The target is a bacterial HEPN domain-containing protein: MSEELEIAKLWFQKAKNDLLNADNNLNAEKVPYDTVCFHCQQAAEKLLKAYLVGNKKPYPISHDLFLILEKILSLNNTAEKLRDALAILMPYAVEIRYPDDFFTPTEQDAKEARKAVNEILKWLENSMPEIFRAL

The starting antibody Fv, its heavy chain (HC) and light chain (LC) each numbered sequentially: VH: QVQLQESGPGLVKPSQTLSLTCSFSGFSASDIFFGVGWIRQPSGKGLEWLAHIYAGNIEDYNPSLKSRLTISKDTSKNQVSLKITSVTAADTAVYFCAHELVFLSAFDYWGQGTLVTVSS VL: DIQMTQSTSSLSASVGDRVTITCRASQSISNFLNWYQQKPGKAVKLLIYSASKLESGVPSRFSGSGSGTDYTLTISSLQQEDFATYFCQQYYNNPLTFGQGTKLEIK

This is the structural model for those sequences.
Amino acid sequence: MSEELEIAKLWFQKAKNDLLNADNNLNAEKVPYDTVCFHCQQAAEKLLKAYLVGNKKPYPISHDLFLILEKILSLNNTAEKLRDALAILMPYAVEIRYPDDFFTPTEQDAKEARKAVNEILKWLENSMPEIFRAL
Amino acid sequence: QVQLQESGPGLVKPSQTLSLTCSFSGFSASDIFFGVGWIRQPSGKGLEWLAHIYAGNIEDYNPSLKSRLTISKDTSKNQVSLKITSVTAADTAVYFCAHELVFLSAFDYWGQGTLVTVSS
Amino acid sequence: DIQMTQSTSSLSASVGDRVTITCRASQSISNFLNWYQQKPGKAVKLLIYSASKLESGVPSRFSGSGSGTDYTLTISSLQQEDFATYFCQQYYNNPLTFGQGTKLEIK
Repeated sequence: MSEELEIAKLWFQKAKNDLLNADNNLNAEKVPYDTVCFHCQQAAEKLLKAYLVGNKKPYPISHDLFLILEKILSLNNTAEKLRDALAILMPYAVEIRYPDDFFTPTEQDAKEARKAVNEILKWLENSMPEIFRAL
Repeated sequence: QVQLQESGPGLVKPSQTLSLTCSFSGFSASDIFFGVGWIRQPSGKGLEWLAHIYAGNIEDYNPSLKSRLTISKDTSKNQVSLKITSVTAADTAVYFCAHELVFLSAFDYWGQGTLVTVSS
Repeated sequence: DIQMTQSTSSLSASVGDRVTITCRASQSISNFLNWYQQKPGKAVKLLIYSASKLESGVPSRFSGSGSGTDYTLTISSLQQEDFATYFCQQYYNNPLTFGQGTKLEIK
């Protein structure tokens, strides 16, 4: 197993922790939907970075999911299908979560964000199945 | 070791609600990558995906059946349930539940199926 | 919805033959495709995932290929136990959809 794949699997594990956090919160008596959406965006960012690292490519120092997507498209044009999922997640980047943004996600928004992460995971398993195997 | 078994009423009258239960073992409804789906096969026809339920209570439904479907899970019983309201003869089929490799949307373990007939 | 078409509903072949079963999607599905085997009285079995990846425990005589809209399942040397109905399924978009099936009959 290459060193790059080992590092990519560590990014993948961090993304799984974000998903666990999102899912545990969705089951709570009072659900913080903004926090769920934040963890969904964080998971997506880490999953895309894991793909780049696993393919021996640098990832941009940015939370802009579309910038990361453009890097992936240079390697694998099937990632174009992710554009809609990433558009759903873009509002939940760190910059948008600060108090000068008064947008408050609904239950529907959180479920759509969570489904968007599943689209990324579907693409990632199809494109880089080895990252899903244990270290 | 993964096993799934469907149970259902066998015969249902038109306009009633069809209720199906999937009991399973060998995997946990609390897994981060949990997935169970329902698929049906009308006599002499192909397979039709109905719904699935994932971790985080994320549910997806076949829009061709629109709001007639409800999927739910009971983690303590290792069960997934499907309800289909307002049934017609077109709902006569063998109904399968299956474990889903969530991200591949591939059904790697299936139950044996249960026949449901909708008839007056 | 993405329609999956298996243009051949029934196919006859002899033991030892090389058999291909085709599946066409109504749009490009980027290898988001699975193949299943269904035998009477037995549970449905996953054969191929991601268009070309062999599921664990499936004999190496089975293979999948294709891209875009056109996909094939190949059995390199047909065996007696391969008599079954075969379905393709796409997972590019919901709803998940299956082909109508191809029944493989032994001459």

All structures and binding effects here are predictions, not measurements.

## Round 1: LC 32

LC F32 lies against target K81, K122, W123 and N126. Does LC F32->R compromise binding? Yes, predicted binding suffers badly. No reliable pose emerges, but arginine may be repelled by the two lysines.

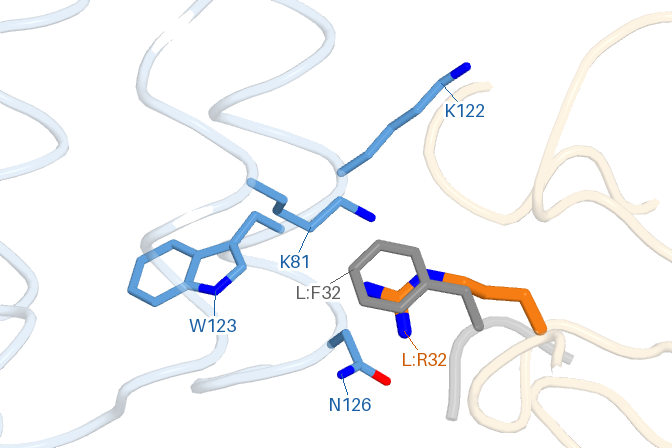
LC F32->R, with the old side chain gray, the new one orange, and target K81, K122, W123 and N126 blue. Each close-up shows one of several predicted models, with close polar atoms joined by dashes; the description keeps to bonds found in a majority of the models.

## Round 2: LC 32 and 91

LC Y91 shares target K122 with LC F32, touching it and forming a backbone hydrogen bond. Does LC F32->L/Y91->D affect predicted binding? It doesn't appear to. Leucine only grazes K122, while aspartate keeps the hydrogen bond and adds a salt bridge. That pairing, with new HC contacts to target L19, N118 and L121, may offset the lost packing.

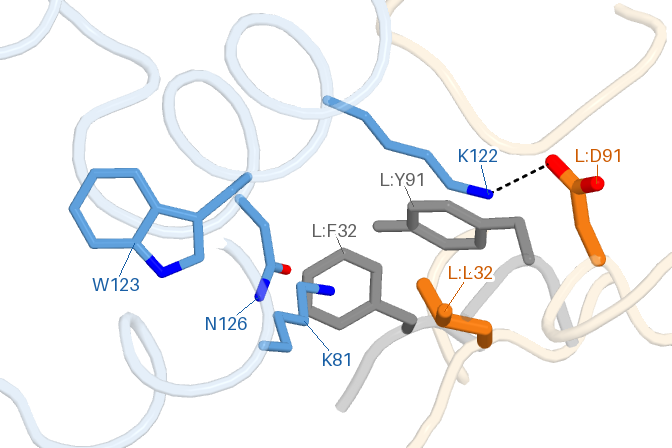
LC F32->L/Y91->D beside target K81, K122, W123 and N126.

## Round 3: HC 104 and LC 91

HC L104 rests on target E125, and LC Y91 on target K122. Will HC L104->N/LC Y91->Q engage the target more strongly? No, about as strongly in the model. Asparagine merely brushes E125, and glutamine keeps only the backbone bond to K122. New contacts elsewhere, with target L19, L121 and N126, may compensate.

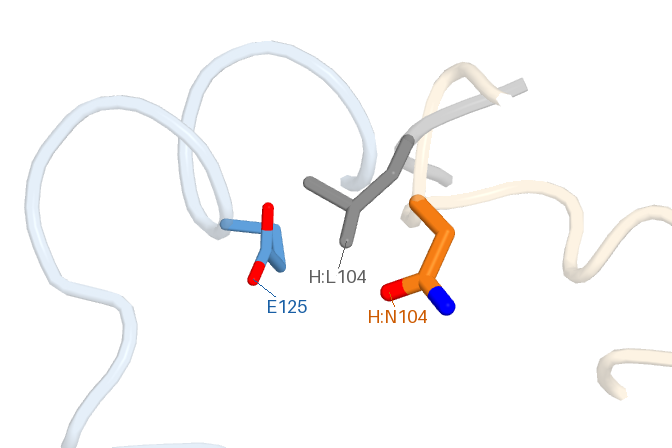
HC L104->N beside target E125.

## Round 4: LC 32 and 91

Both original rings touch target K122. Can LC F32->S/Y91->A be regarded as beneficial? No, it is predicted to be highly detrimental. Neither small residue holds a steady contact, although HC F103 now reaches K122. Unlike round 2, no salt bridge replaces the rings, which may explain the difference.

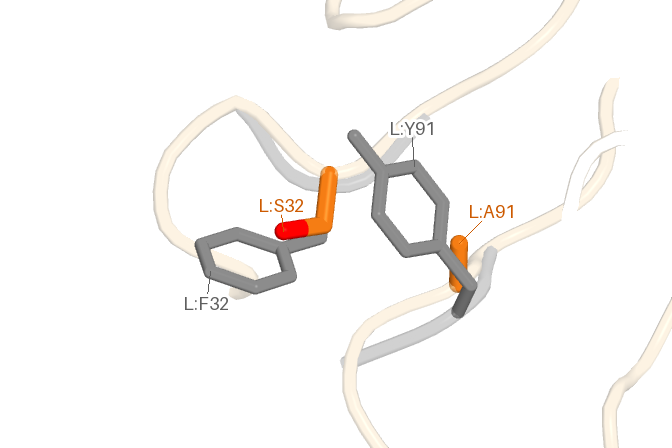
LC F32->S/Y91->A, with the old binder laid onto the new pose.

## Round 5: HC 104 and LC 92

HC L104 meets target E125, and LC Y92 meets target K81. What would you predict for HC L104->F/LC Y92->R? Complex formation is predicted to be strongly disfavoured, with no dependable pose. Extra bulk near E125 or positive charge near K81 could be responsible.

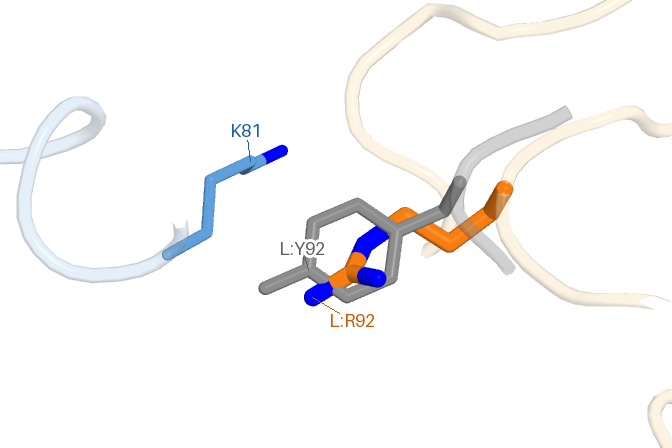
LC Y92->R beside target K81.

## Round 6: HC 33 and LC 92

HC F33 sits against target F12 and K16, and LC Y92 against target K81. What does HC F33->Y/LC Y92->E do to the complex? It greatly weakens the modelled binding. The pose is too uncertain to show which mutation is at fault.

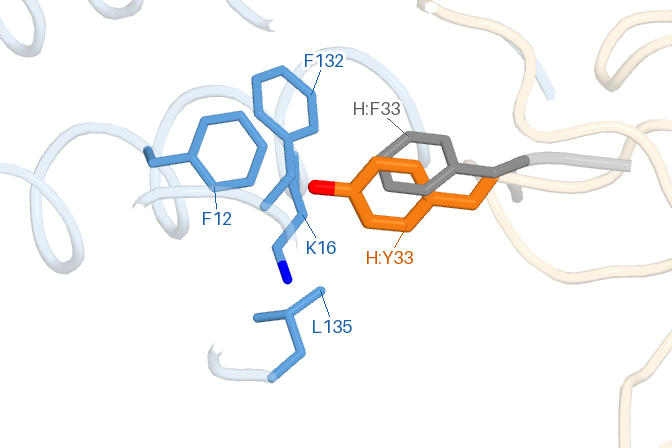
HC F33->Y beside target F12, K16, F132 and L135.

## Round 7: LC 32

Recall that LC F32 spans target K81, K122, W123 and N126. Does LC F32->T compromise binding? Yes, predicted binding falls. Threonine only skims N126 and seems too small to cover this patch, even though HC I58 picks up target N118. The starting sequence is still the working design.

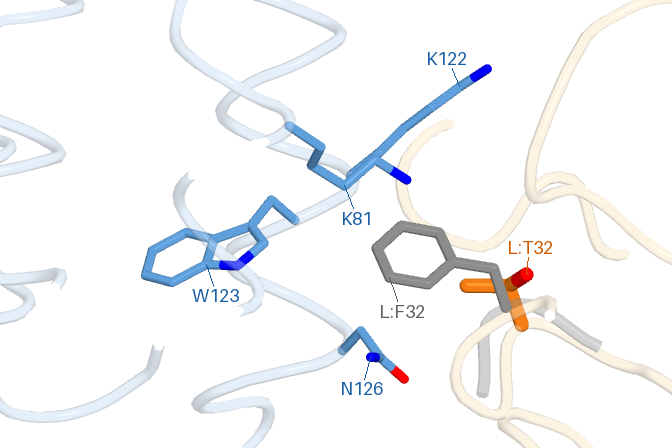
LC F32->T beside target K81, K122, W123 and N126.

## Round 8: LC 32 and 93

LC F32 covers that same patch, whereas LC N93 has no stable target contact. Does LC F32->Y/N93->D affect binding? It seems to: predicted binding improves, and both mutations enter the working design. Tyrosine lies against target K81 and N126, while aspartate finds no steady partner. These contacts don't explain the gain, though negative charge may suit the lysine-rich surface.

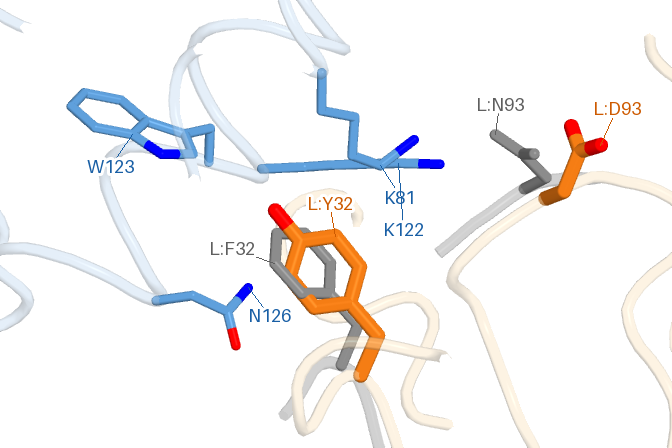
LC F32->Y/N93->D beside target K81, K122, W123 and N126.

## Round 9: HC 104

HC L104 leans on target E125. Will HC L104->T let the binder engage more strongly? Yes, the prediction is stronger, and the mutation stays. Threonine hardly reaches E125, but HC F33 gains packing against target F12 and L121. A smaller, polar residue beside the glutamate may let the heavy chain settle better.

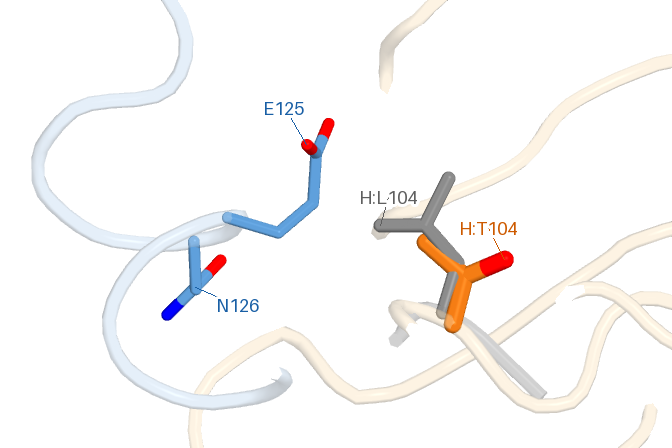
HC L104->T beside target E125 and N126.

## Round 10: HC 103 and LC 53

HC F103 contacts target L121, E125 and F132. LC K53 forms a salt bridge with E125 and hydrogen-bonds to its backbone. Is HC F103->T/LC K53->R beneficial? Yes, computed binding improves, and both are carried forward.

Threonine retains E125 and F132, while HC F33 loses target F12. Arginine gives up the salt bridge but bonds to the backbones of target E125 and N126 and rests on P129. Its broader hydrogen-bonding group may help, though neither mutation is tested alone.

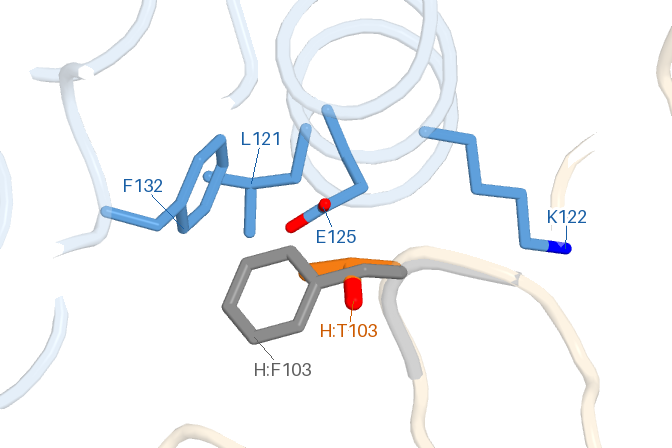
HC F103->T beside target L121, K122, E125 and F132.

## Round 11: LC 31 and 91

In the working design, LC N31 grazes target N126, and LC Y91 grazes target K122 and N126. What do you expect from LC N31->D/Y91->W? Complex formation is predicted to be disfavoured. Aspartate remains marginal, tryptophan presses against both residues, and LC S50 bonds to N126. However, HC N57 loses its backbone bond to target K111, so the larger ring may shift the binder.

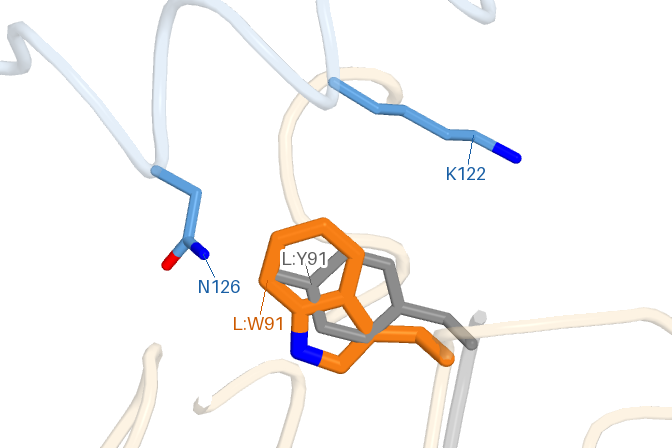
LC Y91->W beside target K122 and N126.

## Round 12: HC 32 and 104

HC I32 nestles among target K16, L19 and L20 and makes a backbone bond to R114; HC T104 now rests on target E125. What does HC I32->L/T104->Y do to the strength of the complex? It weakens it sharply in the model.

Leucine loses L20 and R114, and HC V102 leaves target N118. Tyrosine touches and hydrogen-bonds to E125, and further bonds form to target N27, E125 and N126. A poorer fit apparently outweighs these additions.

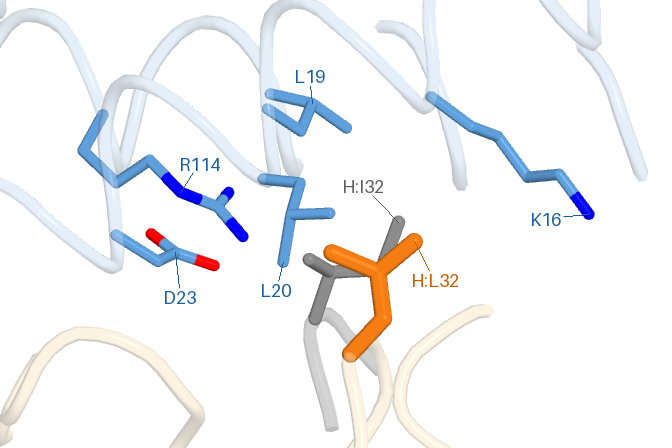
HC I32->L beside target K16, L19, L20, D23 and R114.

## Round 13: LC 30 and 49

LC S30 makes a backbone bond to target N126, and framework residue LC Y49 brushes target E125. Does LC S30->H/Y49->N compromise binding? No, predicted binding is about the same, and the working design stands. Histidine preserves the bond, which probably depends little on the side chain. Asparagine has no steady contact, while LC R53 gains a salt bridge to E125.

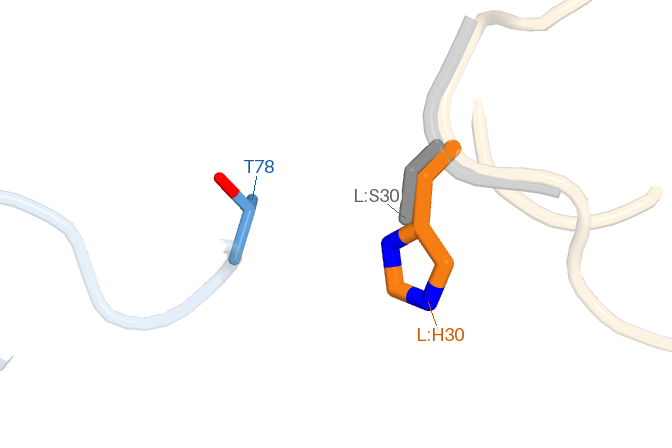
LC S30->H beside target T78.

## Round 14: HC 33

HC F33 touches target K16 and L121. Does HC F33->Y affect predicted binding? It doesn't appear to, and phenylalanine stays. Tyrosine keeps K16 but loses L121. This tolerance points toward LC Y92->E as the problem in round 6, although the surrounding sequence differs.

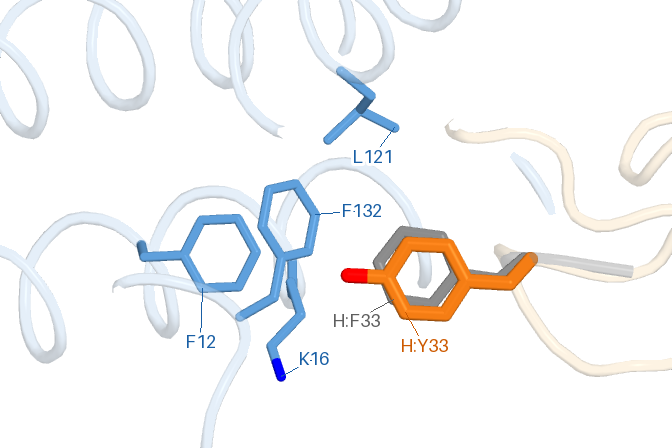
HC F33->Y beside target F12, K16, L121 and F132.

## What does this target want?

The best design carries HC F103->T/L104->T and LC F32->Y/K53->R/N93->D, and is predicted to bind far better than the start: VH: QVQLQESGPGLVKPSQTLSLTCSFSGFSASDIFFGVGWIRQPSGKGLEWLAHIYAGNIEDYNPSLKSRLTISKDTSKNQVSLKITSVTAADTAVYFCAHELVTTSAFDYWGQGTLVTVSS VL: DIQMTQSTSSLSASVGDRVTITCRASQSISNYLNWYQQKPGKAVKLLIYSASRLESGVPSRFSGSGSGTDYTLTISSLQQEDFATYFCQQYYDNPLTFGQGTKLEIK

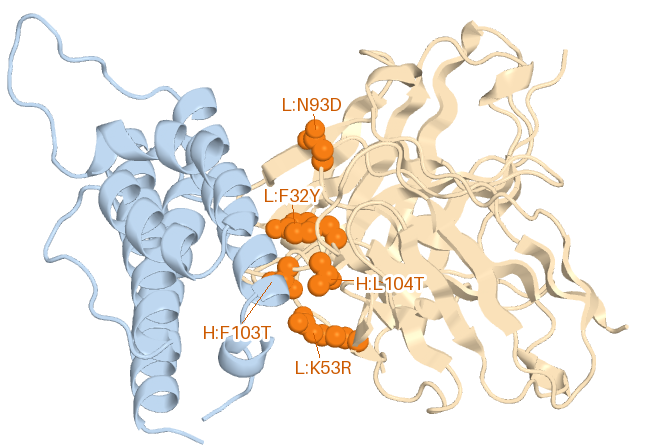
The final complex, target pale blue and binder pale orange, with side chains that differ from the start as orange spheres.

On the heavy chain, the predictions favour hydrophobic I32 against target K16, L19 and L20, with an aromatic ring at HC 33. HC I58 covers target K111, R114 and K115, and acidic HC D60 pairs with K115, though neither is varied. Threonines at HC 103 and 104 suit the surface around target E125.

On the light chain, they favour aromatic residues at 32 and 92 against target K81, and arginine at LC 53 reaching the backbone of target E125 and N126. Acidic LC 93 accompanies a gain without steady contact.

The changes to avoid are small or positive residues at LC 32 and, judging only from paired mutations, charge at LC 92, tryptophan at LC 91, leucine at HC 32 and aromatic bulk at HC 104.